Mutating an antibody against the toxin RelE

The target is the addiction module toxin RelE: MYQILTTNEFDEKFNKLDKSVKIQIENEIEQLETNPYVGKSLGYKFFREKKVKNYRFYYLIYEEYVVVFVITISKKKDQQKAIDTIRVLIPYYREEIKKQFKQSSSKV

The starting antibody Fv has a heavy chain (HC) and a light chain (LC), each numbered sequentially: VH: QVQLVQSGAEVKKPGASVKVSCKASGYTFTSYYIHWVRQAPGQGLEWMGRIEPGNGDTKYAPRLQDRVTMTRDTSTSTVYMELSSLRSEDTAVYYCARERSWSGFRYWGQGTTVTVSS VL: DVVMTQSPLSLPVTLGQPASISCKSSQSLDSIINGGMLHWFQQRPGQSPRRLIYKVFIQSSGVPDRFSGSGSGTDFTLKISRVEAEDVGVYYCMQDLYPPFTFGQGTRLEIK

Folding the sequences together gives this model.
């Protein structure tokens, strides 16, 4: 199973969502733990999105660490801005993941 | 409607072993880790380890790794925790809990009291 | 091992008043990628633990809005804005970032 990590930005946005949307997003994240490739590819095999009502959430797959890293949530109207922002940050996120798993024990 | 139902209370003598069961229902058994957490009387919670029911892989707390064994039976959707060479300090309530890897232990069994007395 | 230290260990509170519980970790539980793997549980008398708050501040489904979490780094707080009689019990923080997973000692909340 894949370990799920989330940014503070995702957590803050998620916590403000309506309860029904939160439950649906939780269920979608649950599916990623077993198969993260169910999301729509965003130009890279490792960069994907999932749709929940009028929201999208975005995540990166790190196969070498068996990790799914959930970056943020956006409304549909802000989708392209979110994608573009994340694309610029991909090298940064890779280095942060690499630091985490070089310093830490294996996930449980 | 997720449920974790544990086996009944046990009374054991020092040096014996105990095996506690945790039967899961209401979800896909092989898709989630099951953790074991114990609580000595009047004390806090101690993580004992976890099992991945799909493949039987285990991880144990270093303090217990020489005495604890976790197994599963996928045909009955049941996890087992066995603690050997029991001591009086192993007297505790033993809980199983289901992990969502992102969100801590949402679902807990009802607990199994194990009493170790001479 | 990551040591989780709660304070106070005993918390008598008057009904309707706020309560605050501190949890400190021996090492940071946050970075940009691990957003705070710190969770809060409530254990009512004679019951199993119940998840209240996860990932520092996310409320579990079915948990009243009067429960909130905050904090970062090594310092975390659970707040109850208005204590009710049903809130009697023991509250635990837990980290699940670094194995072995570890809990605070617990804070026993009582009504004065």
């Amino acid at each position: 199973m894949y370990q799920i990590l989330t940014t503070n930005e995702f957590d803050e946005k998620f916590n403000k969502l309506d309860k029904s949307v939160k439950i649906q997003i939780e269920n979608e994240i649950e599916q990623l733990e077993t198969n993260p490739y169910v999301g729509k590819s965003l130009g890279y095999k490792f960069f994907r999105e999932k749709k929940v009502k009028n929201y999208r959430f975005y995540y990166l797959i790190y196969e070498e660490y068996v990790v799914v890293f959930v970056i943020t949530i956006s409304k549909k109207k802000d989708q392209q801005k979110a994608i573009d922002t994340i694309r610029v940050l991909i090298p940064y996120y890779r280095e942060e993941i690499k630091k985490q798993f070089k310093q830490s024990s294996s996930k449980v | 409607q997720v449920q974790l139902v544990q086996s009944g209370a046990e009374v054991k003598k020092p040096g014996a072993s105990v095996k506690v069961s945790c039967k899961a229902s209401g979800y896909t058994f092989t898709s989630y880790y099951i953790h074991w957490v114990r609580q000595a009387p009047g004390q806090g919670l101690e993580w004992m380890g976890r099992i991945e029911p799909g493949n039987g892989d285990t991880k144990y707390a270093p303090r217990l790794q020489d005495r604890v064994t976790m197994t599963r039976d996928t045909s009955t959707s049941t996890v087992y925790m066995e603690l050997s060479s029991l001591r009086s300090e192993d007297t505790a309530v033993y809980y199983c809990a289901r992990e969502r890897s992102w969100s801590g232990f949402r679902y807990w069994g009802q607990g199994t009291t194990v009493t170790v007395s001479s | 091992d990551v040591v989780m230290t709660q304070s106070p260990l005993s918390l008598p509170v008057t009904l309707g008043q706020p309560a605050s519980i501190s949890c400190k970790s021996s090492q940071s539980l946050d970075s940009i990628i691990n957003g705070g793997m710190l969770h809060w549980f409530q254990q009512r008398p004679g019951q199993s633990p119940r998840r209240l708050i996860y990932k520092v501040f996310i409320q579990s489904s079915g948990v009243p809005d009067r429960f909130s979490g905050s904090g970062s780094g090594t310092d975390f707080t659970l707040k109850i804005s208005r204590v009710e009689a049903e809130d009697v019990g023991v509250y635990y923080c837990m980290q699940d970032l670094y194995p072995p997973f570890t809990f605070g000692q617990g804070t026993r909340l009582e009504i004065k």

All structures and binding effects here are computed by a model rather than measured.

Step 1. What is HC Y32→W / LC I32→P likely to do to binding?

Result: Likely enhance it, and this becomes the template, the design that later mutations build on. In CDR-H1, tyrosine only grazes RelE's M1, E30 and E33, while the larger tryptophan rests against M1 and E33. In CDR-L1, proline trades isoleucine's packing against the target's E96 for light contact with Y92 and E96. The broader ring may explain the gain, but neither mutation is tested alone.

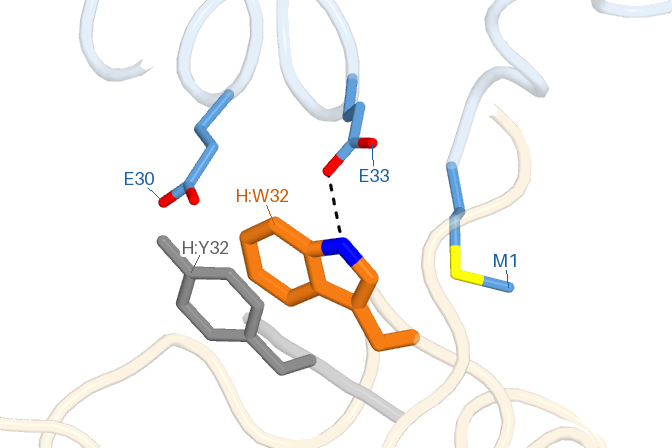
HC Y32→W beside RelE's M1, E30 and E33, with the old side chain gray, the new one orange and target residues blue. Throughout, dashed lines are the polar contacts of just the one model drawn; only those that persist from model to model count as bonds in the text.

Step 2. Does HC W32→I / HC W102→L raise predicted binding?

Result: It doesn't; predicted binding is about flat, and the template stays. HC I32 only brushes RelE's M1 and E33. In CDR-H3, HC W102 lies against the target's I4, T6, F10, F14, E26 and I29 and hydrogen-bonds to T6, whereas leucine meets Q3 and V108. New packing elsewhere, against RelE's M1, I4 and L5, may offset the loss.

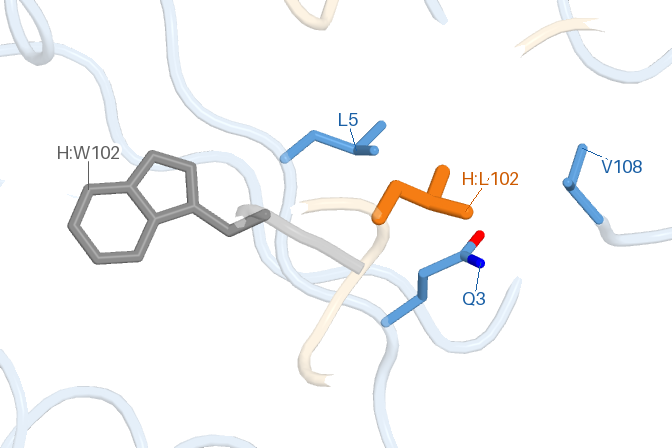
HC W102→L near RelE's Q3, L5 and V108, with the old binder laid onto the new pose.

Step 3. In which direction does HC R100→G / LC G35→P push binding?

Result: Downward, the model predicts, so the template is unchanged. HC position 100 has no lasting target contact either way. LC G35 makes a backbone-to-backbone hydrogen bond with RelE's T6, which proline exchanges for packing against T7 and N8. Proline restricts the backbone and lacks an amide hydrogen, so it may suit this pairing poorly.

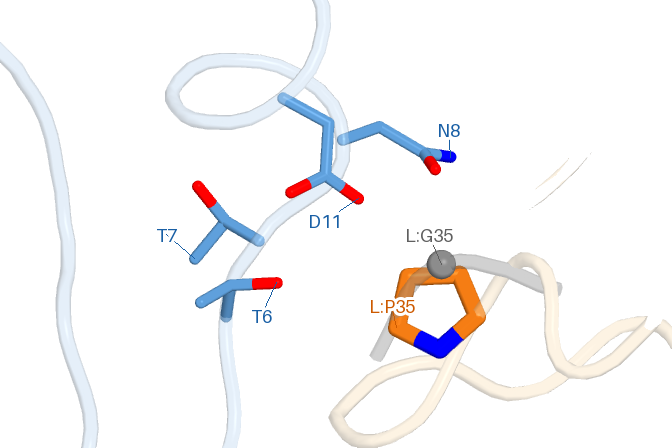
LC G35→P beside RelE's T6, T7, N8 and D11.

Step 4. Does the LC L97→F variant bind more tightly or more loosely than the template?

Result: More tightly, by prediction, and it becomes the template. This CDR-L3 leucine makes no consistent contact, but phenylalanine reaches RelE's Q100. Packing also appears between LC I58 and the target's N15, and from HC K59 and LC P99 to its V108. The gain belongs to this single mutation, probably because the ring spans a gap that leucine cannot.

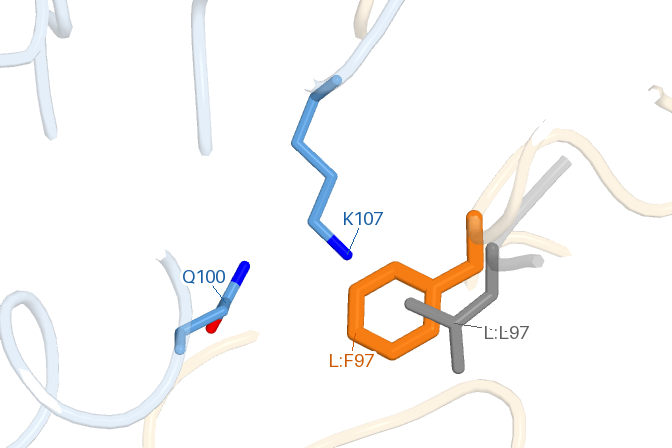
LC L97→F beside RelE's Q100 and K107.

Step 5. Is HC W102→I / LC V56→T expected to enhance or reduce affinity?

Result: It is expected to reduce it sharply, and both mutations are dropped. Isoleucine keeps only RelE's I29 from tryptophan's broad, largely hydrophobic patch, and HC S101 loses its hydrogen bond to the target's I4 backbone. LC position 56 stays off the target, so the uncovered patch is the likelier cause.

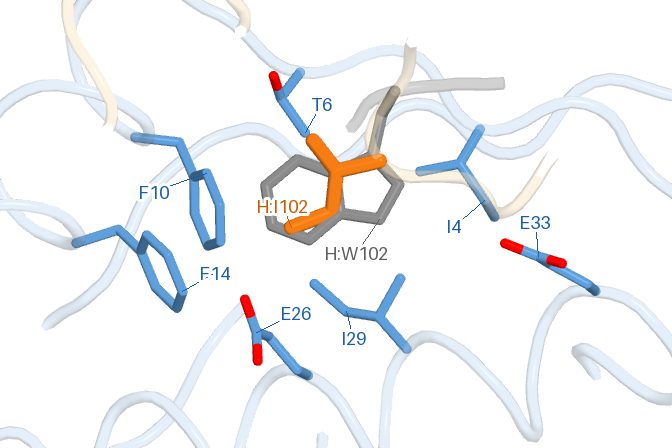
HC W102→I among RelE's I4, T6, F10, F14, E26, I29 and E33.

Step 6. Is the binder improved by HC W32→V / LC I33→K?

Result: It appears not; modelled binding worsens, and the template stays. LC I33 nestles against RelE's F69, Y92, Y93, E96 and I97. Lysine hydrogen-bonds to Y92 but packs only against E96, suggesting that a charged side chain fits this mostly nonpolar surface badly. HC W32, which in the current template leans on the target's E30, gives way to a valine that hardly reaches it.

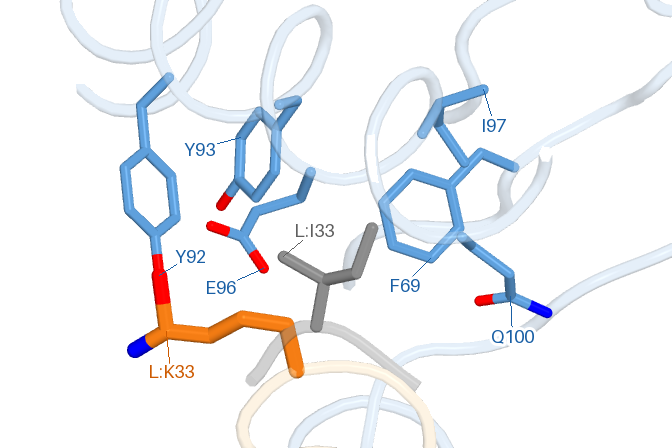
LC I33→K among RelE's F69, Y92, Y93, E96, I97 and Q100.

Step 7. What is HC T30→I / LC I58→A likely to do to binding?

Result: Likely diminish it greatly, so neither is kept. In CDR-L2, LC I58 covers RelE's D11, F14 and N15, while alanine just skims N15. Its neighbors suffer too: LC F57 loses the target's D11 and E12, and LC Q59 its backbone hydrogen bond to N15. With HC position 30 making no stable contact, the inference is that LC I58's bulk seats this loop against the helix.

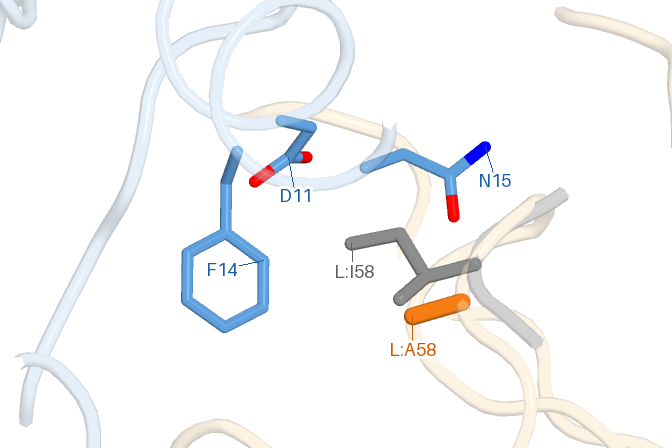
LC I58→A beside RelE's D11, F14 and N15.

Step 8. Does HC E52→P / LC N34→R raise predicted binding?

Result: It doesn't; the prediction falls, and the template holds. In CDR-H2, proline gives up glutamate's packing against RelE's M1 and its hydrogen bond to that residue's backbone. LC R34 still touches the target's L5 but lacks asparagine's bond to the T6 backbone. LC G35 also loses its bond to T6, and LC S31 and LC F97 let go of RelE's Q100. Either mutation could be responsible.

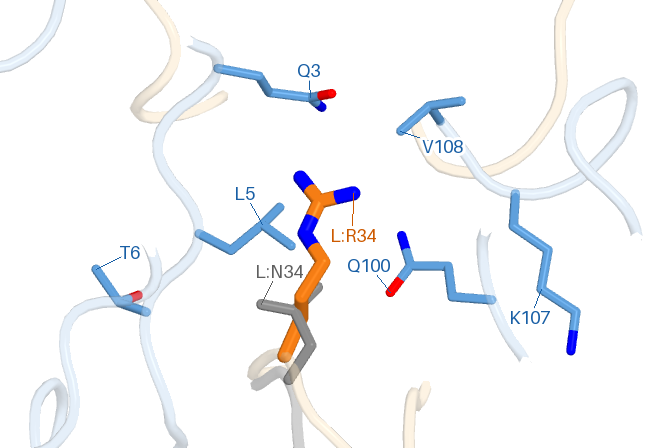
LC N34→R near RelE's Q3, L5, T6, Q100, K107 and V108.

Step 9. Does the HC E52→W / LC F57→N variant bind more tightly or more loosely than the template?

Result: Far more loosely, in the model, and it is set aside. LC F57 spreads over RelE's D11, E12 and N15, while the smaller asparagine holds on to nothing. HC W52 meets the target's Q3 and I4 instead of M1. The whole antibody shifts, losing other contacts with RelE's M1, E30 and V108, so the blame is hard to divide.

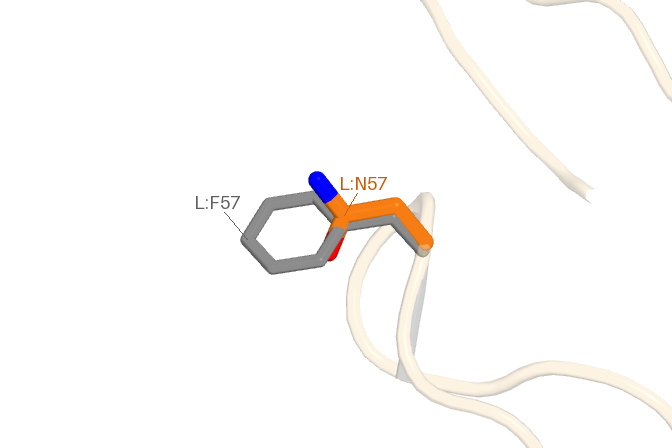
LC F57→N, with the old binder laid onto the new pose and no target residue close enough to draw.

Step 10. In which direction does HC Y33→P / HC R100→G push binding?

Result: Downward, as computed, leaving the template in place. Proline removes HC Y33's packing against RelE's M1, and glycine removes arginine's faint contacts with M1, E30 and E33. HC S101 also loses its bond to the target's I4 backbone. The missing ring or a more flexible CDR-H3 could each contribute.

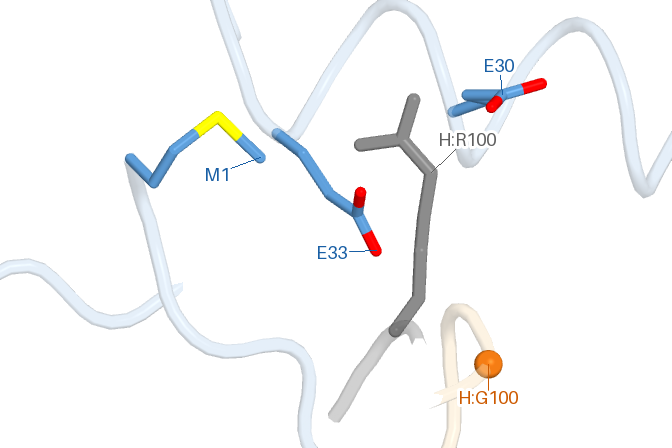
HC R100→G near RelE's M1, E30 and E33.

Step 11. Is HC W32→Y / LC I33→V expected to enhance or reduce affinity?

Result: It is expected to enhance it, and both mutations enter the template. The restored tyrosine keeps tryptophan's packing against RelE's E30 and adds a hydrogen bond to it. LC V33 gives up the target's Y92 and Y93 but retains F69, E96 and I97. The new bond may help, while valine, unlike lysine, preserves the hydrophobic contact.

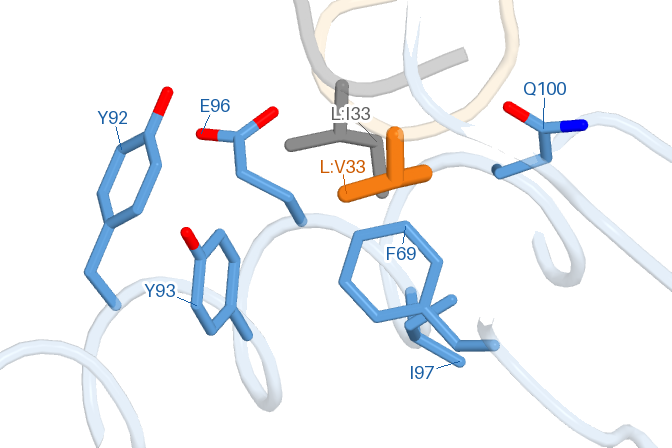
LC I33→V among RelE's F69, Y92, Y93, E96, I97 and Q100.

Step 12. Is the binder improved by HC Y32→R / LC F101→I?

Result: It appears so; predicted binding rises, and this becomes the template. Arginine still lies against RelE's E30, and replaces tyrosine's hydrogen bond with salt bridges to E30 and E33. LC position 101 touches the target's V108 with either side chain. Pairing a positive charge with this acidic helix face is the more plausible explanation, though the two mutations arrive together.

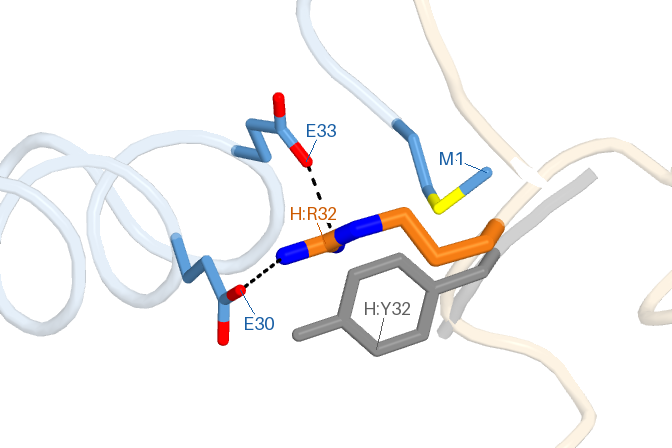
HC Y32→R beside RelE's M1, E30 and E33.

Step 13. What is HC R32→Y / HC W102→I likely to do to binding?

Result: Likely diminish it severely, so the template stands. Tyrosine forfeits the salt bridges to RelE's E30 and E33. Isoleucine merely grazes the target's I4 and T6, without tryptophan's wide packing or its hydrogen bond to T6. Both losses probably matter.

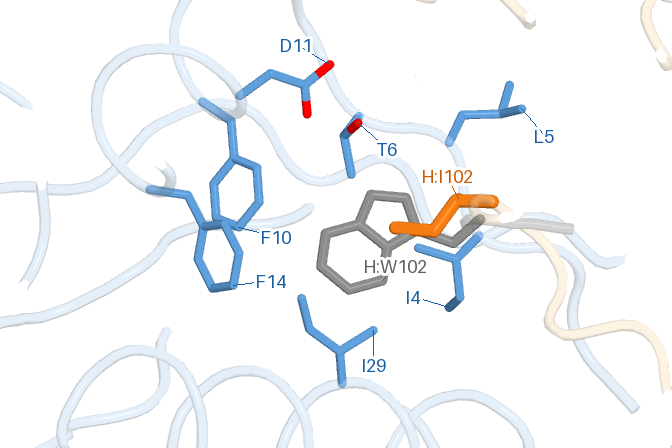
HC W102→I near RelE's I4, L5, T6, F10, D11, F14 and I29.

Step 14. Does HC R32→Y / HC W102→M raise predicted binding?

Result: It doesn't; predicted binding drops steeply, and neither is kept. Methionine leaves tryptophan's patch for RelE's K107. HC Y32 hydrogen-bonds to the target's E30 and HC R100 takes over a salt bridge to E33, apparently without making up the loss. Hydrophobicity alone seems insufficient at HC position 102, although leucine is tolerated in step 2 alongside new contacts elsewhere.

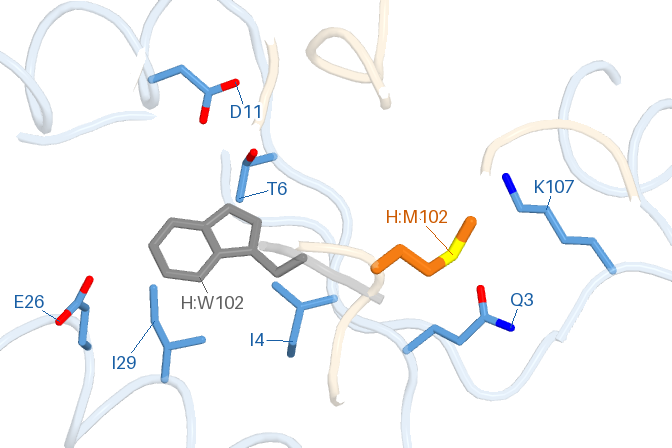
HC W102→M near RelE's Q3, I4, T6, D11, E26, I29 and K107.

Step 15. Does the LC P32→K / LC K55→Y variant bind more tightly or more loosely than the template?

Result: Much more loosely, by prediction, so the template remains. LC position 32 contacts RelE's E96 either way. LC K55, however, hydrogen-bonds to the target's T6 and forms a salt bridge with D11, while tyrosine only brushes I4, T6 and D11. LC G35 loses its bond to T6 as well. Breaking this polar network is the probable cause.

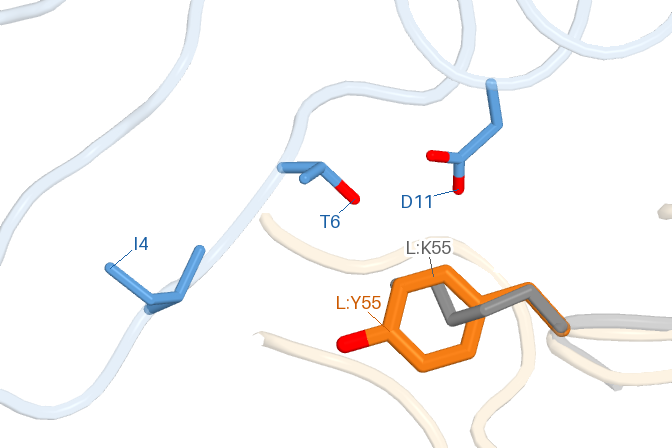
LC K55→Y beside RelE's I4, T6 and D11.

The best design overall comes from step 12 and is predicted to bind far better than the start. It carries HC Y32→R / LC I32→P / LC I33→V / LC L97→F / LC F101→I.

Its sequence is: VH: QVQLVQSGAEVKKPGASVKVSCKASGYTFTSRYIHWVRQAPGQGLEWMGRIEPGNGDTKYAPRLQDRVTMTRDTSTSTVYMELSSLRSEDTAVYYCARERSWSGFRYWGQGTTVTVSS VL: DVVMTQSPLSLPVTLGQPASISCKSSQSLDSPVNGGMLHWFQQRPGQSPRRLIYKVFIQSSGVPDRFSGSGSGTDFTLKISRVEAEDVGVYYCMQDFYPPITFGQGTRLEIK

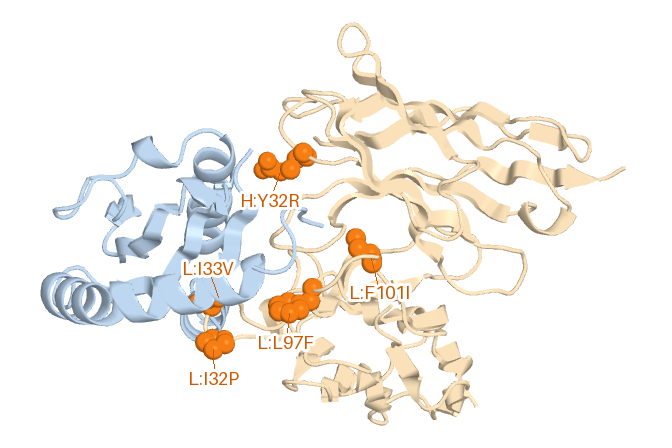
The final complex, with RelE pale blue, the antibody pale orange and side chains that differ from the start as orange spheres.

Against RelE, the predictions favor tryptophan at HC 102 to cover the target's I4, F10, F14 and I29, and a compact hydrophobic side chain at LC 33 against its F69 and I97. They favor aromatic rings at HC 33, LC 57 and LC 97, facing RelE's M1, its D11 to N15 helix segment and its Q100 respectively, with a bulky aliphatic residue at LC 58. Positive charges suit the acidic sites: HC R32 for the target's E30 and E33, LC K55 for D11, and the unmutated HC R106 for E26. HC S101, LC N34 and LC G35 are worth keeping for their fit along RelE's I4 to T6 strand.

Since most mutations come in pairs, the cautions are inferences. The predictions disfavor proline at HC 33, HC 52 or LC 35, lysine at LC 33, removing the charge at LC 55, and shrinking LC 57, LC 58 or, without compensating contacts, HC 102.